# Varying a nanobody against thymidylate synthase

A lone arginine rises from a strand of the target, a TACK group thymidylate synthase, bringing positive charge to a site dotted with glutamates. Here we vary a nanobody directed at that site, comparing each candidate with the baseline, meaning the best design so far. Every structure is a model, and every verdict on binding is a prediction drawn from it rather than a measurement.

Target sequence: MTRTKSIFLWFSVGGLGLRDLRILALIHGWYGKRIVKNIEKRAPDWSVKAAKLPSGLPPILDDTEEYVEGVLKQVDGEAVDLLLFLSEEASTAQLLPDLAEALGAEAVIAPADDYGWLPRGLERQLAEELRSLGVYAVFPRPFCSLSGGEHPAVREFCRRFGAPKLKIRLSGGVVEEVEVVRGAPCGSTHYMAEKLRGVKAEEAPHLAGLYTQLYPCLATHTHDPAIKSSCGTIHISGELAMKAVEKALKEAQTP

Starting nanobody: EVQLVESGGGLVQPGGSLRLSCAASGFDFGSYWMSWVRQAPGKGLEWIGRIGRYGIADYNPSLKSLVTISRDNSKNTLYLQMNSLRAEDTATYYCAREEGPRGAYDLDVMDYWGQGTTVTVSS

The two are predicted to dock like this:
Amino acid sequence: MTRTKSIFLWFSVGGLGLRDLRILALIHGWYGKRIVKNIEKRAPDWSVKAAKLPSGLPPILDDTEEYVEGVLKQVDGEAVDLLLFLSEEASTAQLLPDLAEALGAEAVIAPADDYGWLPRGLERQLAEELRSLGVYAVFPRPFCSLSGGEHPAVREFCRRFGAPKLKIRLSGGVVEEVEVVRGAPCGSTHYMAEKLRGVKAEEAPHLAGLYTQLYPCLATHTHDPAIKSSCGTIHISGELAMKAVEKALKEAQTP
Amino acid sequence: EVQLVESGGGLVQPGGSLRLSCAASGFDFGSYWMSWVRQAPGKGLEWIGRIGRYGIADYNPSLKSLVTISRDNSKNTLYLQMNSLRAEDTATYYCAREEGPRGAYDLDVMDYWGQGTTVTVSS
């Protein structure tokens, strides 16, 4: 991607001043609460704020202004660099383009761990509206499949959260330590990493997948019974964890 | 037809405060992100910050504690409040309109600028 540099990028030494990434999570349901909680726990040096999206929006919303104002009242009048769209209700997507514009966001991550949160047609419509506003957007399915993006804000986010990336130390063929370089935003990678300590290296990939899939069931707040309806994304999450462990084991065993 | 006219500059003592105004005409002011930019004598342009139609502001991190940007859409006026002024804040201050409805990424370029108002902070 090529973009014309402006005088404002020059005045912002180091591009966006990326060490101070400003993130706002737009939440509807339990999914977003879990994501924000894990980010706060695992990246306490980051500032992630949250705002609640309204419930019960009509399928076609003619005027978003009242709802946009209601969301903006929950923030302190400060622009953001990155929006995390963490909603379990598809109708809330109608607010996203106006919220991104109003908040001056340069990028959006809008995951769909359940198809019903963001059906493909709605995703395509959102992608076009955000593009017309100059807002970079990615739509990972699931969130933990995200490994990067063209926009610096998304790349900075993915330094810590996204597709699992691990380092493993072995002692006598047994997992001694698992370092999470990049973890699933929901917290499953850190959970899985802790459970692998003391496990035989040959068993670790299978158990990584198992522990990752069990993590959503171990949470005290599950999303709607759609866990069954999103079993495809749960399978993907388990496979990503298994492959990350396999890669880390190969690296730990190679001189 | 687009016009941006800054006012409120002048001489101020170190530690003082000053509020600059930018009167806008010839366009739908309330629909645009607006910016403040300054240029110290012999120096390049320095972006101060911007403000959107809902009053959400975005500041240069090095200036954030010193300035407040506000707007009054009913008067088509943009404001810059500056506090605890120092000699290094001596500059010509410009307001500028960010281009079009395409969003922040495509609006890195200012399409209309005012003539500027000069602030001198005497030491």

Numbering runs sequentially along each chain and follows no antibody scheme. All changes are to the binder, whose binding loops are CDR1, CDR2 and CDR3.

## Val109Thr

Introduce Val109Thr and what you get is no real shift in predicted binding. The pose moves, but neither valine nor the similarly sized, more polar threonine keeps contact with the target from this CDR3 position. The baseline stands.

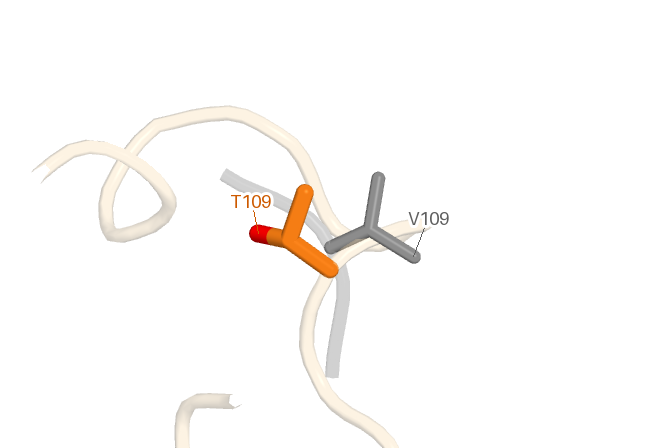
Val109Thr has no target residue near enough to draw; close-ups show the old side chain in gray, the new in orange and target residues in blue. Only one of the repeated predictions is pictured each time, with dashes for its possible hydrogen bonds; a bond that most other predictions lack is treated as absent in the text.

## Asp58Asn

When Asp58Asn is modeled, the complex is greatly destabilized. In CDR2, Asp58 forms a salt bridge with target Arg22 and rests against target Ala79. Asparagine has a similar shape but no charge, and yields no reliable pose, suggesting that the charge matters. Aspartate stays.

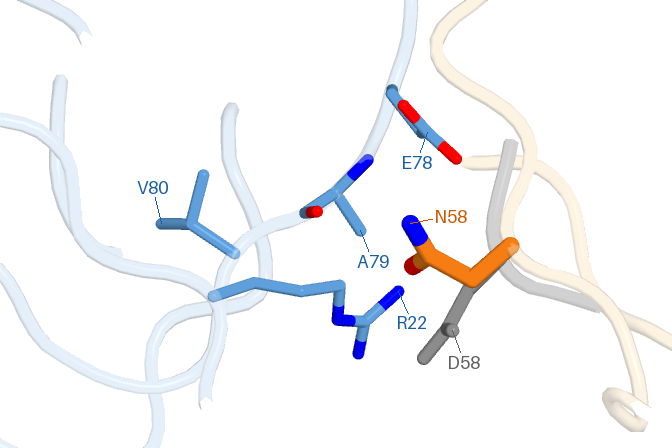
Asp58Asn, laid onto the earlier pose, with target Arg22, Glu78, Ala79 and Val80.

## Ala57Ser

For Ala57Ser, the computed verdict is an improved binder. Both residues at this CDR2 position make backbone-to-backbone hydrogen bonds with target Gly77 and Ala79. The pose shifts, but these unchanged contacts do not explain the gain. Ser57 joins the baseline.

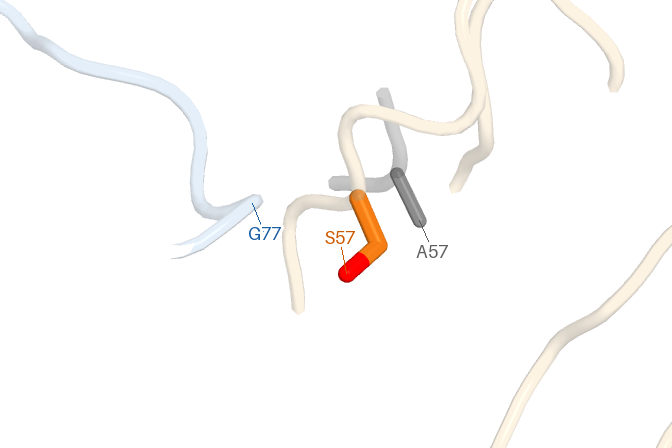
Ala57Ser beside target Gly77.

## Ile56Leu and Asp106Ser

Together, Ile56Leu and Asp106Ser are expected to weaken binding. In CDR2, Ile56 nestles against target Gly77, Glu78, Ala79 and Leu103; the differently branched leucine trades Ala79 for target Leu72. In CDR3, serine loses the faint contact of Asp106 with target Ser6.

The pose moves, and binder Trp47 meets target Phe11. Either change could be responsible, and neither is kept.

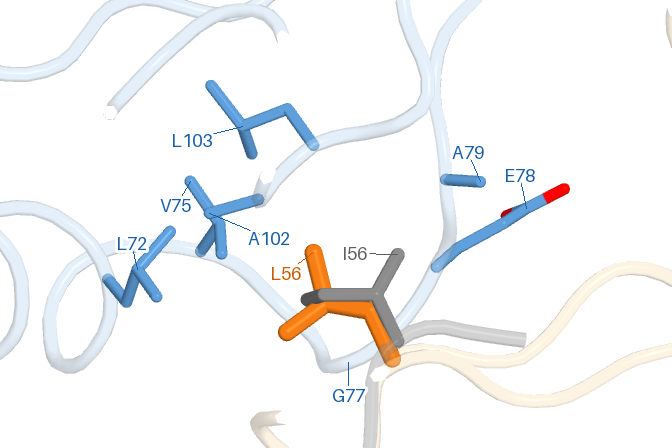
Ile56Leu among target residues including Leu72, Gly77, Ala79 and Leu103.

## Glu98Asn

When Glu98Asn enters the baseline, predicted binding improves. Neither side chain at this CDR3 position holds on to the target, but the pose adjusts. Binder Pro101 now lies against target Glu101 and Gly104, while binder Arg50 approaches the like-charged target Arg22. The benefit seems indirect, and Asn98 is carried forward.

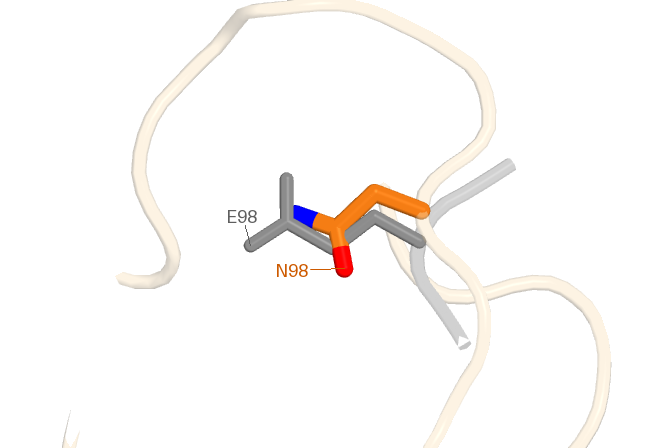
Glu98Asn, with no target residue close enough to show.

## Ile56His

Introduce Ile56His and you get a steep decline in predicted binding. Ile56 now sits against target Leu72, Gly77, Glu78, Ala79 and Leu103, whereas the histidine candidate finds no dependable pose. A flat, polar ring probably fits poorly between the target's leucines. Isoleucine remains.

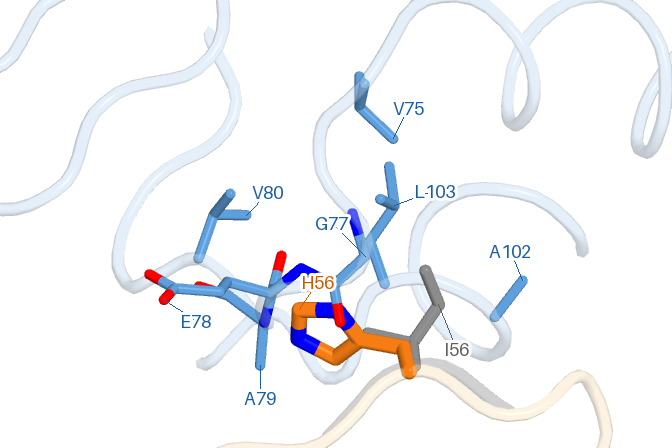
Ile56His, placed on the earlier pose, near target Gly77, Glu78, Ala79 and Leu103.

## Ala104Asp

When Ala104Asp is modeled, the complex is destabilized. In CDR3, Ala104 only grazes target Ser6 and Leu9. In a shifted pose, aspartate makes a backbone hydrogen bond to target Glu106 but also brings two negative charges together. Binder Arg102 loses its salt bridge and packing with that glutamate. Repulsion plausibly outweighs the new bond, and the change is dropped.

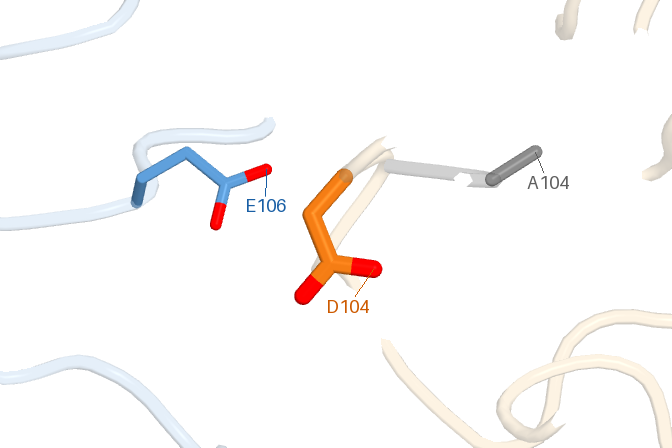
Ala104Asp beside target Glu106, with the old binder laid onto the new pose.

## Arg102Gly

The predicted verdict on Arg102Gly is an impaired binder. From CDR3, Arg102 presses against target Glu106 and Gly134 and forms a salt bridge with the glutamate. Glycine merely brushes these two and target Ala105.

Binder Tyr105 also loses touch with target Glu106, although binder Ala104 gains a backbone hydrogen bond to it and binder Trp47 reaches target Phe11. Lost bulk or a looser loop may explain the decline. The baseline keeps arginine.

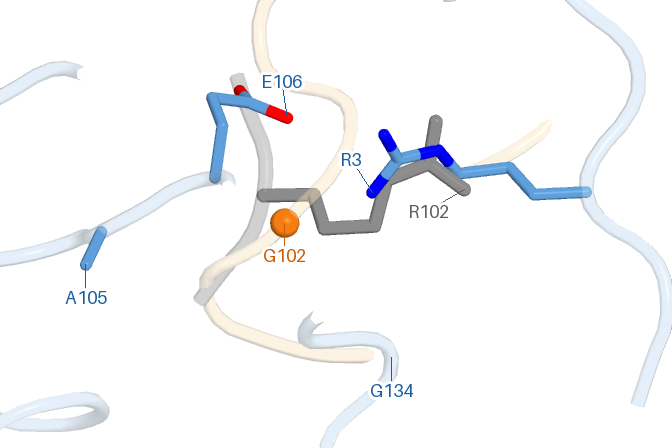
Arg102Gly with target Arg3, Ala105, Glu106 and Gly134.

## Arg50Leu and Asp108Gln

Arg50Leu with Asp108Gln is expected to weaken binding severely. In CDR2, Arg50 lies against target Gly104 and hydrogen-bonds to its backbone, which a leucine side chain cannot do. In CDR3, Asp108 contacts target Arg3. No trustworthy pose emerges, and the two effects cannot be separated. Both changes are discarded.

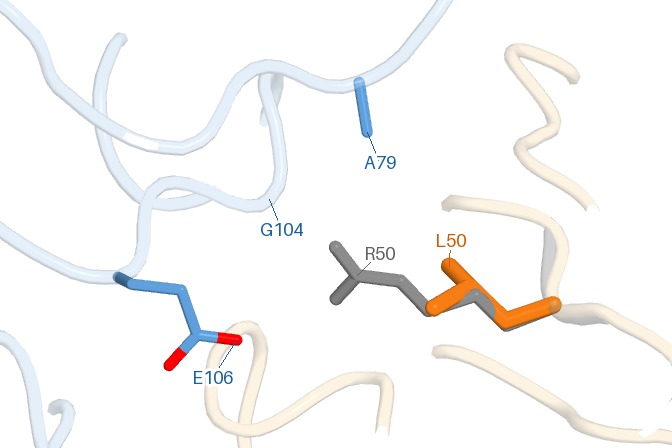
Arg50Leu, overlaid on the earlier pose, with target Ala79, Gly104 and Glu106.

## Arg50Tyr and Arg53Lys

When Arg50Tyr and Arg53Lys are introduced into CDR2, predicted binding is greatly weakened. Tyrosine only skims target Ala79 and Gly104, losing the hydrogen bond to the latter's backbone. Lysine remains positive but does not maintain the salt bridge from Arg53 to target Glu101.

As the pose shifts, binder Trp33 in CDR1 comes to rest on target Glu101, losing its bond to that residue's backbone and its packing with target Leu103 and Gly104. Binder Arg102 gains a hydrogen bond to the backbone of target Leu133. Neither change can be blamed alone, and the baseline holds.

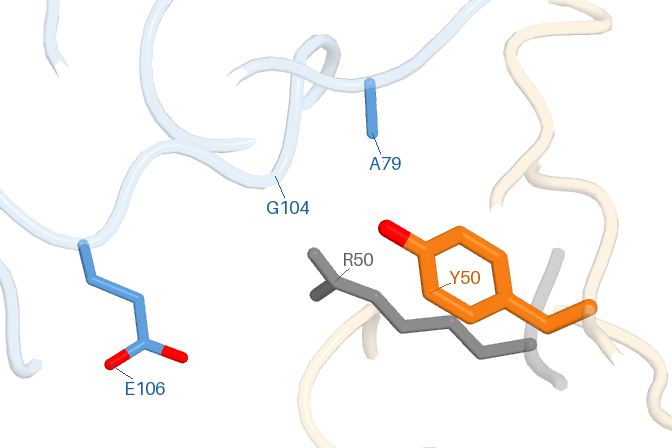
Arg50Tyr with target Ala79, Gly104 and Glu106.

## Tyr105Asp and Leu107Lys

Introduce Tyr105Asp with Leu107Lys and the result is a decline in predicted binding. In CDR3, Tyr105 leans on target Leu9, Trp10 and Glu106, while aspartate makes no lasting contact. Lysine exchanges the packing of Leu107 against target Lys5 and Ser6 for a hydrogen bond to the backbone of target Ala105.

The pose moves, and binder Pro101 and Arg102 each lose some packing. This wider rearrangement may account for the cost. Neither change is retained.

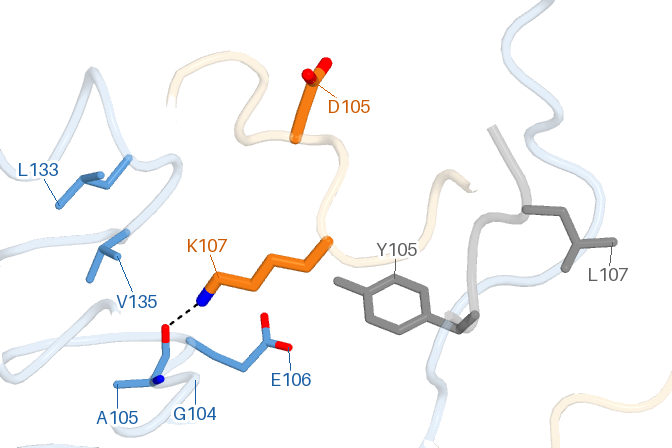
Tyr105Asp and Leu107Lys near target Ala105, Glu106 and Leu133, with the old binder laid onto the new pose.

## Glu99Lys and Tyr105Gly

When Glu99Lys and Tyr105Gly are modeled together in CDR3, the complex is stabilized. Position 99 has no stable target contact before or after. Glycine gives up the tyrosine's packing, keeping only a light touch on target Trp10. Binder Arg50 is no longer close to target Arg22, and binder Pro101 leaves target Gly104.

Reduced repulsion, or more positive charge near an acidic site, might help, but the contacts give no clear explanation. Both changes enter the baseline, with neither credited separately.

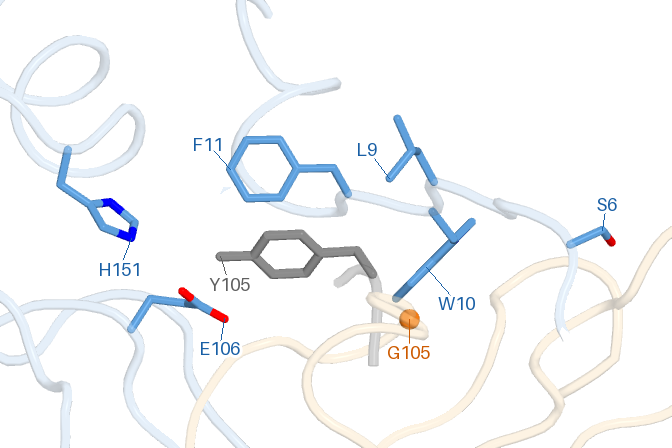
Tyr105Gly with target residues including Leu9, Trp10, Phe11 and Glu106.

## Arg53Leu and Ser57Gly

For Arg53Leu with Ser57Gly, the computed verdict is a severely impaired binder. In this baseline, Arg53 only just reaches target Glu101, while Ser57 pairs its backbone with target Gly77 and Ala79. The candidate cannot be placed reliably. Glycine might loosen CDR2, or leucine might suit its acidic surroundings poorly. Both are set aside.

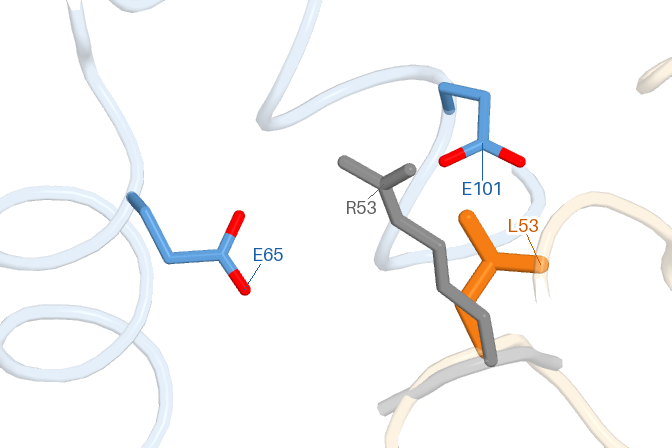
Arg53Leu, laid onto the earlier pose, with target Glu65 and Glu101.

## Asp58Ser

Asp58Ser is expected to weaken binding sharply. The short, neutral serine loses the salt bridge to target Arg22 and scarcely reaches target Ala79. Binder Arg102 gains a hydrogen bond to the backbone of target Gly134, apparently too little to replace the charge pair. Asp58 stays.

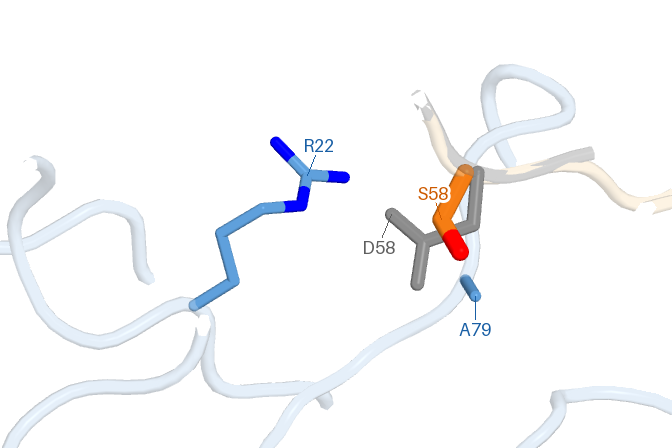
Asp58Ser with target Arg22 and Ala79.

## Asp106Ile and Leu107Met

When Asp106Ile and Leu107Met are added to the baseline, modeled binding weakens. Neither original CDR3 residue now has a steady target partner; isoleucine just grazes target Gly134, and methionine finds none.

In the shifted pose, binder Arg53 regains its salt bridge to target Glu101 and binder Tyr59 makes a backbone hydrogen bond to target Arg19, but binder Tyr54 leaves target Glu65. This mixed exchange leaves the decline unexplained. The pair is dropped.

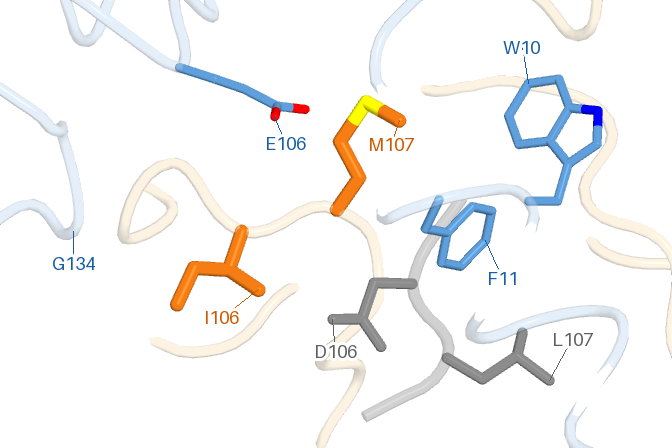
Asp106Ile and Leu107Met with target Trp10, Phe11, Glu106 and Gly134, the old binder laid onto the new pose.

## Asp58Phe

Introduce Asp58Phe and what you get is a large fall in predicted binding. Aspartate's salt bridge to target Arg22 is impossible for phenylalanine, whose ring may also crowd target Ala79. No convincing pose results, again pointing to a need for negative charge. The baseline is unchanged.

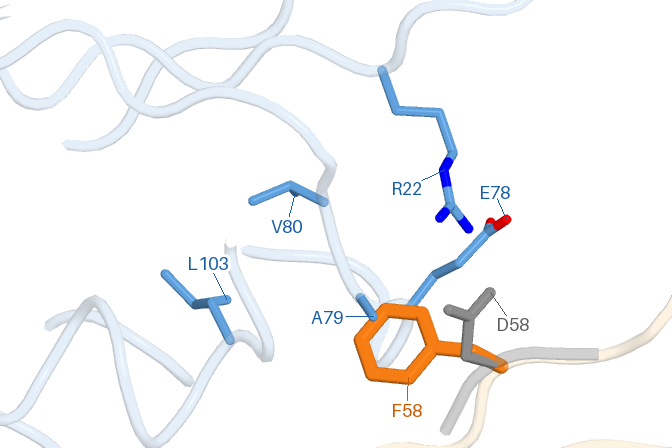
Asp58Phe, placed on the earlier pose, near target Arg22, Glu78, Ala79 and Leu103.

## Arg102Tyr

When Arg102Tyr is modeled, the stability of the complex is essentially unaffected. Tyrosine gives up the salt bridge and packing with target Glu106, but keeps target Gly134 and adds target Leu133. Alongside the glycine result, this suggests that a large side chain can serve here without a charge. Arginine is retained.

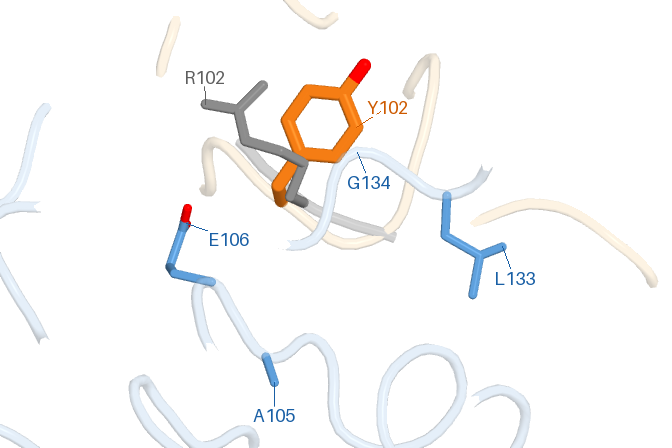
Arg102Tyr with target Ala105, Glu106, Leu133 and Gly134.

## Ala57Ser, Glu98Asn, Glu99Lys and Tyr105Gly combined

The best design carries these four changes and is predicted to bind far better than the start, with a confidently modeled interface.

Final nanobody: EVQLVESGGGLVQPGGSLRLSCAASGFDFGSYWMSWVRQAPGKGLEWIGRIGRYGISDYNPSLKSLVTISRDNSKNTLYLQMNSLRAEDTATYYCARNKGPRGAGDLDVMDYWGQGTTVTVSS

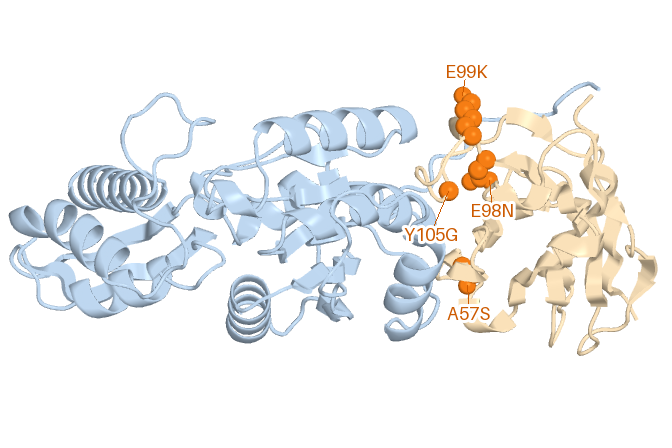
The whole final complex, with the target pale blue, the binder pale orange and side chains that differ from the start as orange spheres.

## What this target wants from a binder

The predictions favor an interface built on CDR2. Keep aspartate at binder position 58, facing target Arg22, since all three neutral replacements fare far worse. Keep the hydrophobic Ile56 against target Leu72 and Leu103, and avoid histidine there. At position 57, whose backbone pairs with target Gly77 and Ala79, serine is preferred to alanine. Binder Arg50 and Arg53 also look worth preserving, though they are only ever changed alongside another residue.

Other binder contacts persist without being varied: Trp33 with target Glu101, Leu103 and Gly104, Tyr54 along the target helix from Glu65 to Leu72, and framework Lys64 in a salt bridge with target Glu78. In the final model, framework Trp47 and Pro61 also meet target Trp10.

In CDR3, the predictions favor a large residue at position 102, either arginine or tyrosine, and disfavor aspartate at 104 near target Glu106. They also favor Asn98, and Lys99 together with Gly105, so residues with little direct contact deserve attention too.